Side-chain swaps in a nanobody against a RelE/ParE family toxin

The target, a type II toxin-antitoxin system RelE/ParE family toxin from Chromatiaceae: MRDLKKIRDRAVLAAVKLVLEQLETADTLEAIPELRKLAGASGFYRIKVGDYRIGLSISDGVLECVRCLHRRDIYKRFP

The starting nanobody: QVQLVESGGGLVQAGDSLRLSCAASGRRLISYAIGWFRQALGKEREFVAVIRWSDGSTYYTDSVKGRFTISRDNAKNTVYLQMNSLKPEDTAVYYCARTLPMFSGVTPDPADYFYWGQGTQVTVSS

Predicted complex (target, then binder):
């Protein structure tokens, strides 16, 4: 949402949107390539997109995209 | 791919009710929001209502509060707009729209909606 509006690099934004669209077709967590658990944070995940990271959470079987930040920021500010 | 198909539009008289449906493709584990927008002839597209898929929270534009109700059916992956006490001013093409999986909170900003339906005409005569 607001995180995406801050991304000025059009190639990065396009890559992030493609990953978000790929999430649309996934039936299980295992079907999402590049999805990784965050160390020390149960129920939190990230996906690498170039120098950016999509931070995600899961609760009650629903996966939510929470943040999309540069790698230098996400591990400080997410979860 | 995500596709949105609106139905239920038509011609009615003032004071009547209509229910619009938005059938969304893709049953997924991802959170998002689905909303309704409308565009009257010669005017800008305007926000009507939105529902967050994960928790059912809603938001309405002031002119429809108390008359319109947005709801969802998770099993059918369908969102409804119940429009009661219709007025000639409600005449418009009604569009269903959905956010990207990210930031699925309630929002009136059309720029936050990535997927759009083709629209269904609602006409309310005096």
């Amino acid at each position: 949402m607001r995180d995406l509006k801050k991304i000025r690099d059009r190639a990065v934004l396009a890559a992030v949107k493609l990953v978000l669209e790929q999430l649309e077709t996934a039936d299980t967590l295992e079907a999402i390539p590049e999805l990784r658990k965050l160390a020390g944070a149960s129920g939190f995940y990230r996906i690498k997109v170039g120098d950016y990271r999509i931070g995600l959470s899961i609760s009650d079987g629903v996966l939510e995209c929470v943040r999309c930040l540069h790698r230098r920021d996400i591990y400080k500010r997410f979860p | 791919q995500v596709q949105l198909v609106e139905s239920g539009g038509g011609l009615v008289q003032a004071g009547d009710s209509l229910r619009l449906s938005c059938a969304a493709s893709g049953r997924r584990l991802i959170s998002y929001a689905i909303g309704w927008f409308r565009q009257a002839l010669g005017k800008e597209r305007e926000f009507v209502a939105v529902i967050r898929w994960s928790d059912g929270s809603t938001y309405y534009t002031d002119s429809v509060k108390g008359r319109f109700t947005i709801s969802r059916d998770n099993a059918k992956n369908t969102v409804y707009l119940q429009m009661n006490s219709l007025k000639p001013e409600d005449t418009a093409v009604y569009y269903c729209a959905r956010t990207l999986p990210m930031f699925s909170g309630v929002t009136p900003d059309p720029a936050d909606y990535f997927y759009w339906g083709q629209g269904t005409q609602v006409t309310v005569s005096s």

Residues are numbered sequentially along each chain, without an antibody scheme. All structures, and every gain or loss of binding, were computed rather than measured.

The site on the target combined helical residues, including Leu4, Lys5 and the stretch from Lys17 to Glu24, with a strand running through Leu63, Glu64 and Cys65. The nanobody's CDR1 lay against this strand. In CDR3, Leu100, Pro101, Met102 and Phe103 covered a largely nonpolar patch around the target's Leu4 and Leu20. At the edges, Arg52, Arg98 and the pair Asp109 and Asp112 formed salt bridges to the target's Glu64, Glu24 and Lys5, respectively. Each variant was made from the best design so far, called the working design, and compared with it.

1. The predicted affinity conferred by Y115L trailed that of the working design. Tyr115, in CDR3, had only grazed the target's Glu21 and Glu24, and the leucine variant could not be placed reliably. A purely nonpolar side chain may be a poor neighbour for these carboxylates, since it offers them no hydrogen bond.

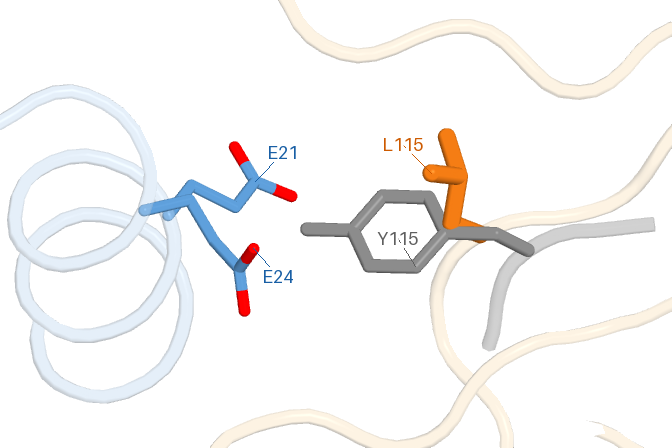
Y115L beside the target's Glu21 and Glu24, with the old side chain gray, the new one orange and target residues blue. In every panel, a dashed line is a polar contact in that particular model; the text follows the consensus of the predictions, so the two can differ.

2. As for R28I, the binder ended up with weaker predicted binding. Arg28, in CDR1, had made no lasting contact with the target, and the variant had no dependable pose, so contacts do not explain the loss. Its positive charge may have been useful at a distance from this acidic part of the target.

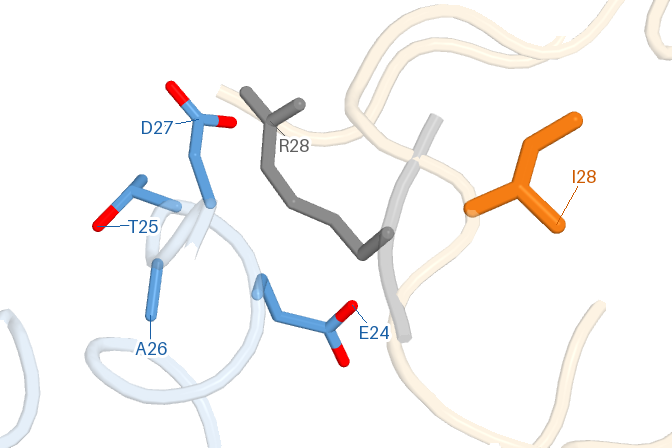
R28I laid onto the earlier pose, near the target's Glu24, Thr25, Ala26 and Asp27.

3. The S31K+F103I combination was predicted to compromise affinity. Ser31 had made a backbone-to-backbone hydrogen bond with the target's Leu63 and rested against Glu64, while Phe103 had covered the target's Met1, Asp3, Leu4, Val66 and Arg67. No reliable pose emerged. Long lysine might crowd the strand, or β-branched isoleucine might fit the patch poorly, but the two effects could not be separated.

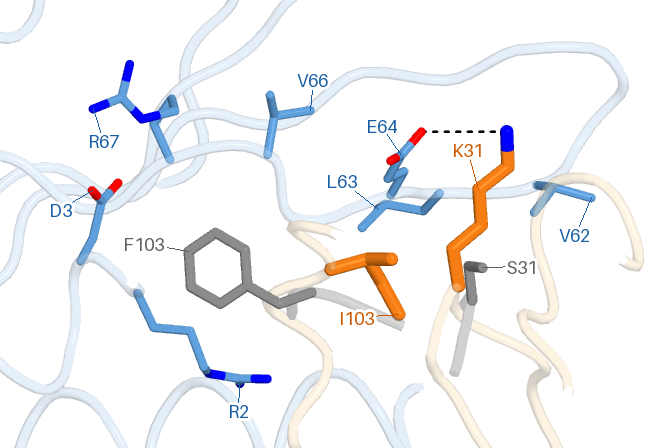
S31K+F103I with target residues including Asp3, Leu63, Glu64, Val66 and Arg67.

4. With R28L+S104H, the modelled association seemed to deteriorate. Arg28 had no stable partner, Ser104 in CDR3 only brushed the target's Glu64, and the variant's placement was uncertain. Losing the arginine again went with a poorer result, although the larger histidine could also have contributed.

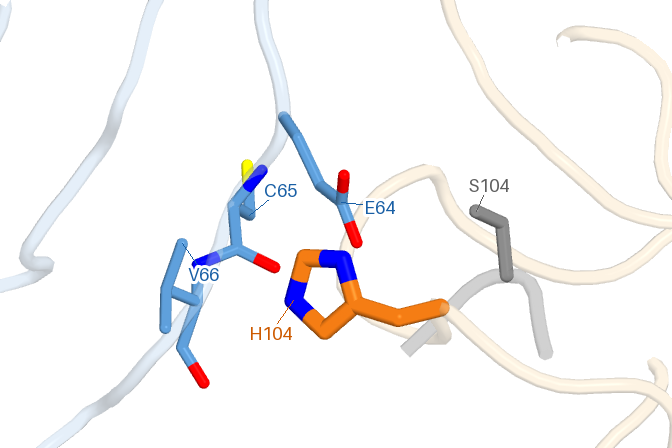
S104H laid onto the earlier pose, beside the target's Glu64, Cys65 and Val66.

5. Following P101L+Y115H, the target was expected to be bound about as well as by the working design. Pro101 had rested on the target's Leu20 and Glu24, whereas leucine reached Leu4. His115 packed against and hydrogen-bonded to the target's Glu24. The binder's Leu100 shifted from Lys17 toward Glu24, and Asp112 lost its salt bridge to the target's Lys5. Gains and losses apparently cancelled, and neither swap was kept.

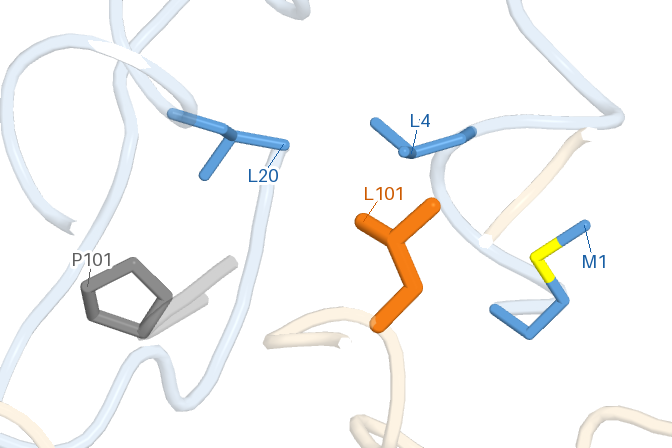
P101L near the target's Met1, Leu4 and Leu20, with the old binder laid onto the new pose.

6. Per the model, R27N+F114Q probably boosted affinity, and this variant became the working design. In CDR1, Arg27 had just touched the target's Asp27, and asparagine found no regular partner. In CDR3, Phe114 had packed on the target's Glu21, which glutamine only skimmed, and Phe103 lost contact with the target's Asp3. These contacts do not account for the gain, though polar glutamine may suit a charged surface better than a phenyl ring does.

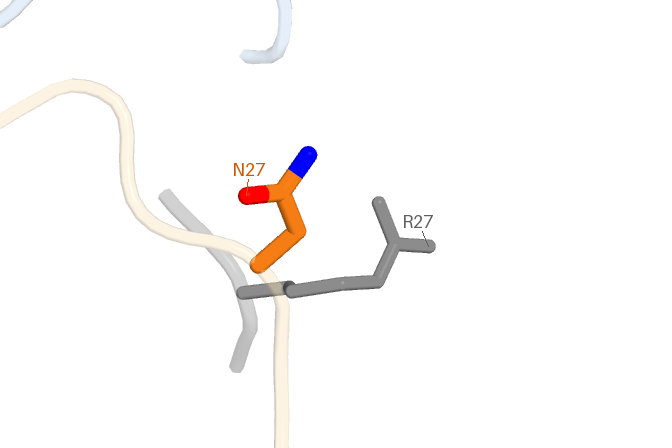
R27N, with no target residue close enough to be drawn.

7. The computed affinity conferred by L29Y+I30Q fell short of the working design's. The binder's Leu29 had packed on the target's Ala26, Thr28 and Leu29 and made a backbone hydrogen bond with Leu63. Ile30 had lain against the target's Leu23 and Leu63. The variant gave no trustworthy pose, perhaps because these larger, more polar side chains were hard to accommodate between CDR1 and the target.

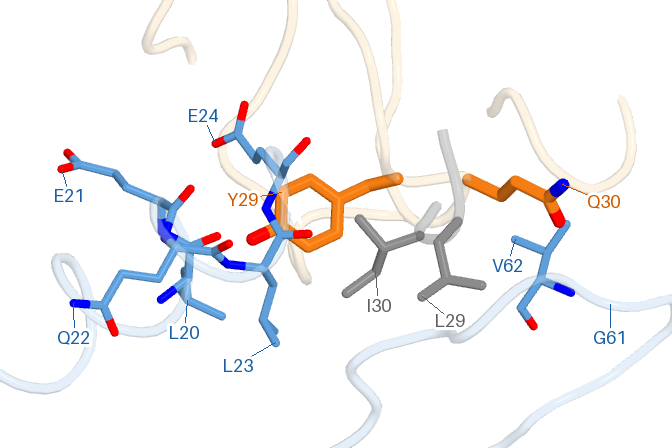
L29Y+I30Q laid onto the earlier pose, near the target's Leu20 to Glu24, Gly61 and Val62.

8. As for L29G, the binder ended up binding better in the prediction, and the swap was kept. Glycine gave up the leucine's packing and backbone bond, only brushing the target's Gly61 and Val62, and the pose shifted. Ile30 left the target's Leu23, and Ser31 left Leu63 and Glu64, while Met102 gained contact with those same residues. Trimming CDR1 plausibly let CDR3 settle more fully into the site, showing that a side chain can make many contacts and still be worth removing.

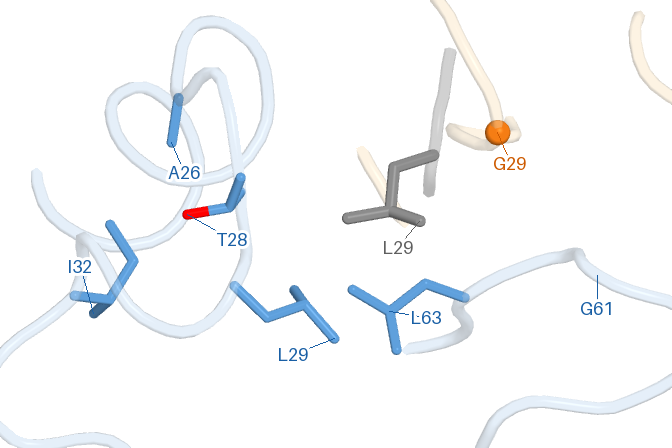
L29G among the target's Ala26, Thr28, Leu29, Ile32, Gly61 and Leu63.

9. The I30G+F103L combination boosted predicted affinity and was carried forward. Ile30 had by then rested on the target's Glu24, and glycine made no sustained contact. Leu103 kept phenylalanine's packing on the target's Met1, Leu20 and Cys65 but not Leu4. Ser31 gained hydrogen bonds to the target's Leu63 backbone and Glu64, and Pro101 reached Glu21, while Gln114 stopped packing on Lys17. Reduced bulk may have allowed a closer fit, but neither swap was tested alone.

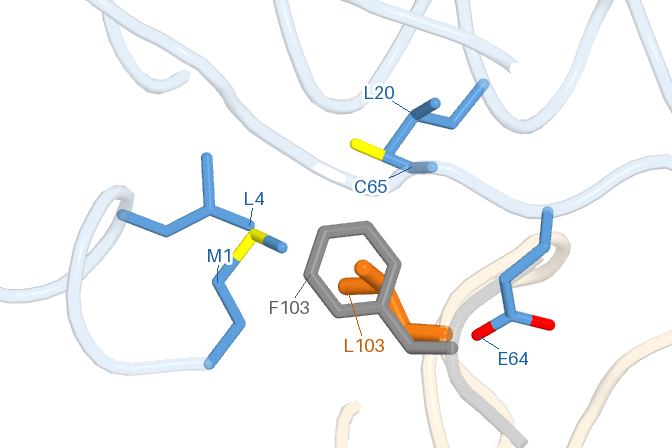
F103L with the target's Met1, Leu4, Leu20, Glu64 and Cys65.

10. With R28P+S31N, the computed association seemed to weaken. Neither arginine nor proline at 28 held a contact with the target. Asn31 kept serine's hydrogen bond to the target's Leu63 backbone and added packing on Val62, but lacked the bond to Glu64. That missing bond, the lost charge or proline's restriction of the loop could each have been responsible.

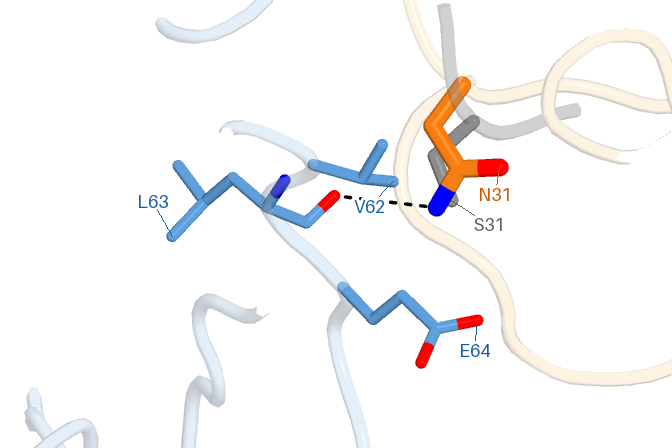
S31N beside the target's Val62, Leu63 and Glu64.

11. Following L100Y+D109E, the target was predicted to be bound less well than by the working design. Tyr100 packed on and hydrogen-bonded to the target's Lys17 but gave up leucine's contact with Leu20. The longer Glu109 formed salt bridges to the target's Arg2 as well as Lys5. Arg52 and Thr107 gained polar contacts, but Ser31 and Ser104 each lost a hydrogen bond to the target's Glu64, and Leu103 left Met1. New bonds at the rim apparently did not repay the disturbed centre.

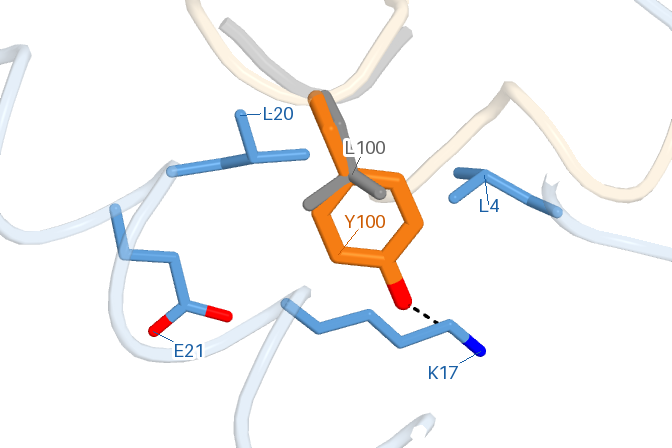
L100Y with the target's Leu4, Lys17, Leu20 and Glu21.

12. Per the model, S104K+Q114R probably lowered affinity by a large margin. In the working design, Ser104 had hydrogen-bonded to the target's Glu64 through both backbone and side chain, and Gln114 to Lys17. The variant could not be positioned with confidence. Lysine may have been too long for serine's close fit, despite the favorable charge, and arginine may have been repelled by Lys17.

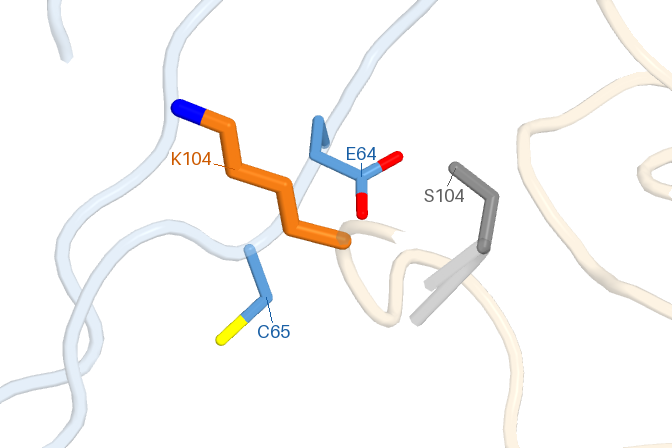
S104K laid onto the earlier pose, beside the target's Glu64 and Cys65.

13. The predicted affinity conferred by S31Y+L100Y lay far below that of the working design. Ser31 had bonded to the target's Leu63 and Glu64, and Leu100 had packed on Lys17 and Leu20. No convincing pose remained. Both swaps put an aromatic ring where a smaller side chain had fitted, so crowding was a plausible cause.

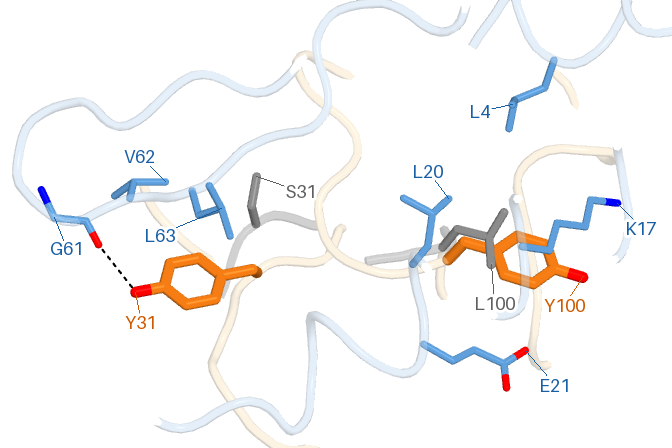
S31Y+L100Y with target residues including Lys17, Leu20, Val62 and Leu63.

14. As for S31F+D112F, the binder ended up with far weaker modelled binding and no reliable pose. Ser31 had engaged the target's strand, while Asp112 had made a hydrogen bond to the target's Met1 backbone and a salt bridge to Lys5. Phenylalanine's side chain can supply neither kind of interaction, so the pair probably removed polar anchors on both sides of the site.

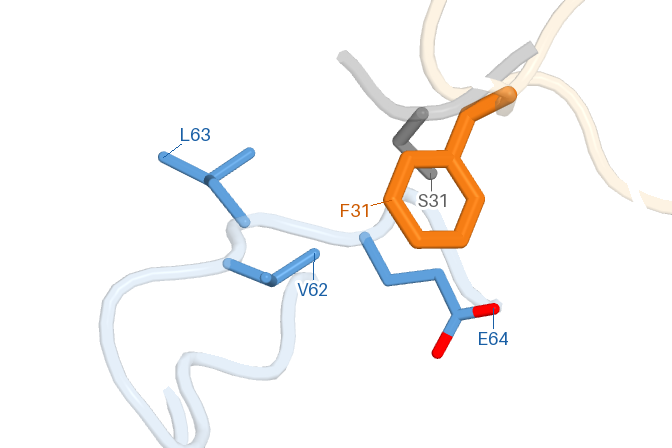
S31F beside the target's Val62, Leu63 and Glu64.

15. The N27R+S31N+V106L combination was predicted to boost affinity and became the working design. The restored Arg27 now packed on the target's Glu24 and hydrogen-bonded to its backbone, while Met102 lost contact with that residue. Asn31 added packing on the target's Val62 and this time kept the bonds to both Leu63 and Glu64. Neither valine nor leucine at 106, in CDR3, engaged the target consistently. The new CDR1 contacts offered a likely explanation, although no swap was isolated. Compared with variant 10, the same asparagine behaved differently in different company.

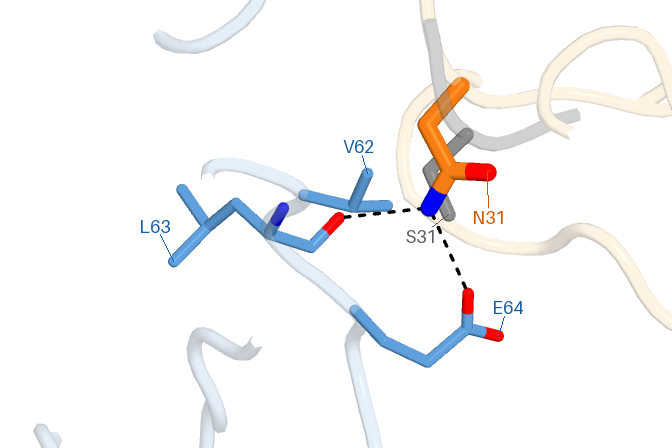
S31N with the target's Val62, Leu63 and Glu64.

16. With D112G+Y115K, the predicted association seemed to deteriorate sharply. Asp112 had held the target's Met1 and Lys5, and Tyr115 by then packed on and hydrogen-bonded to Glu21. The variant's pose was unreliable. Glycine removed the carboxylate altogether, and a flexible lysine may have been no substitute for the tyrosine, even beside an acid.

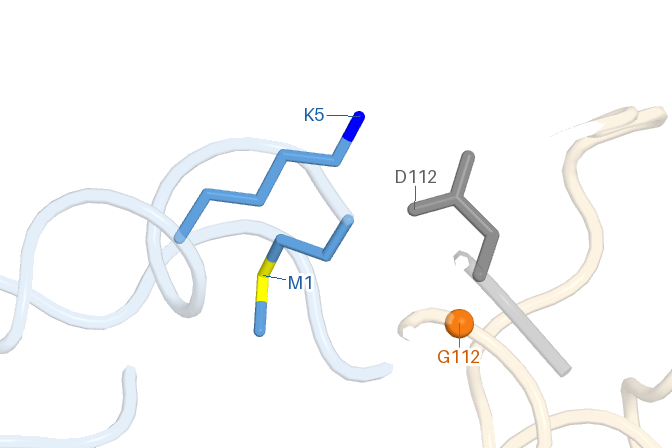
D112G near the target's Met1 and Lys5.

17. Following R27H+L100W, the target was expected to be bound far worse than by the working design. His27 lost arginine's hold on the target's Glu24. Trp100 packed on the target's Lys17 and Glu21 but, like Tyr100 in variant 11, missed Leu20. Asn31 and Ser104 each lost a bond to the target's Glu64, and Pro101 left Glu21, despite new contacts from Met102 and Gln114. The recurring pattern suggested that a large ring at 100 unseats the binder from the strand.

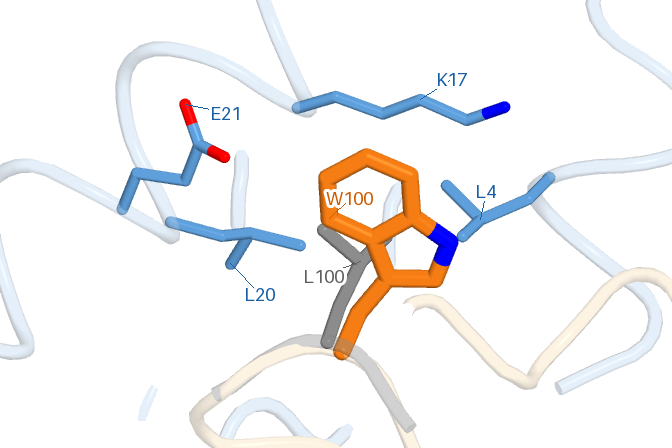
L100W with the target's Leu4, Lys17, Leu20 and Glu21.

18. Per the model, N31G+Y32L probably lowered affinity greatly. Gly31 lost asparagine's contacts with the target's Val62, Leu63 and Glu64 and merely grazed Glu24. Tyr32 had lightly touched the target's Glu24, whereas leucine packed on Glu64. Arg28 gained a bond to the target's Ala26 backbone and Met102 touched Glu24, but Arg27 lost its hydrogen bond and Leu100 left Lys17 and Leu20. CDR1 appeared to have rearranged, with costs reaching into CDR3.

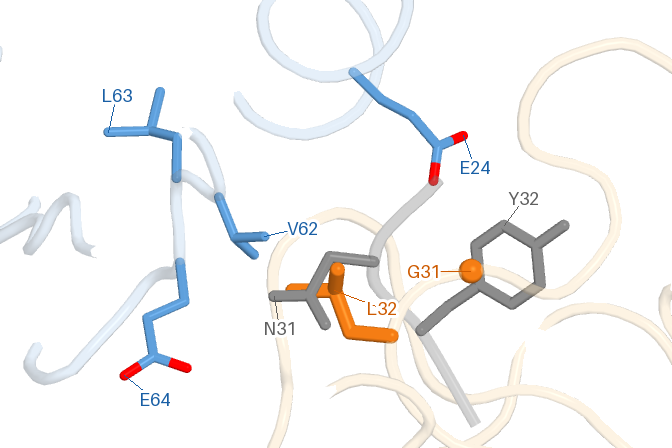
N31G+Y32L with the target's Glu24, Val62, Leu63 and Glu64.

19. The computed affinity conferred by L103E+D109Y+D112N trailed far behind the working design's. Leu103 had packed on the target's Met1 and Cys65, and both aspartates had paired with Lys5. No dependable pose was found. The swaps put a charge at a nonpolar position and removed the acids facing Lys5, and either change could have been costly.

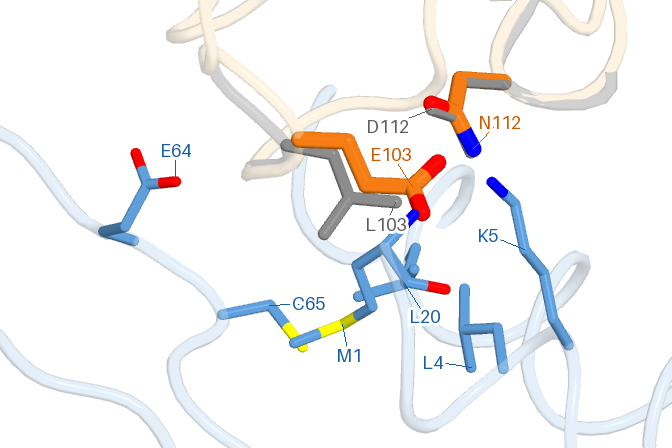
L103E and D112N laid onto the earlier pose, near target residues including Met1, Lys5, Leu20 and Cys65.

The best design overall was variant 15, which differed from the start by L29G+I30G+S31N+F103L+V106L+F114Q. Its predicted binding was far better than the starting nanobody's, and its interface was modelled with confidence.

Its sequence: QVQLVESGGGLVQAGDSLRLSCAASGRRGGNYAIGWFRQALGKEREFVAVIRWSDGSTYYTDSVKGRFTISRDNAKNTVYLQMNSLKPEDTAVYYCARTLPMLSGLTPDPADYQYWGQGTQVTVSS

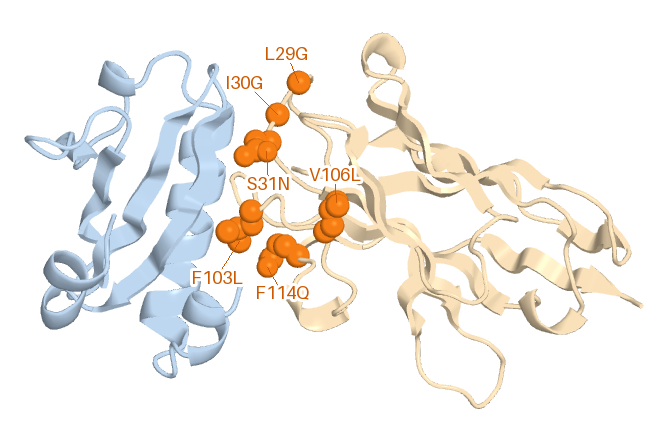
The final complex, with the target pale blue, the binder pale orange and side chains that differ from the start as orange spheres.

For this target, the predictions favor a nonpolar CDR3 core of moderate bulk. Leu100, Pro101, Met102 and Leu103 covered the patch around the target's Leu20, Leu23 and Cys65, with Met102 also making a backbone hydrogen bond to Cys65. Along the target's strand they favor compact polar side chains: asparagine or serine at 31 for Leu63 and Glu64, and serine at 104 for Glu64. Glycine at 29, and possibly at 30, seems to leave room for this fit.

Around the rim, they favor matching the target's charges and hydrogen-bonding groups: aspartates at 109 and 112 for Lys5, Arg98 and Arg27 for Glu24, Gln114 for Lys17, and a hydrogen-bonding ring at 115 for Glu21 or Glu24. They argue against aromatic rings at 31 or 100, a charge at 103, lysine at 31 or 104, and removing Asp112, although these changes were only tested alongside others. They also favor keeping Arg28, since every variant that replaced it fared worse even though it had no steady partner on the target.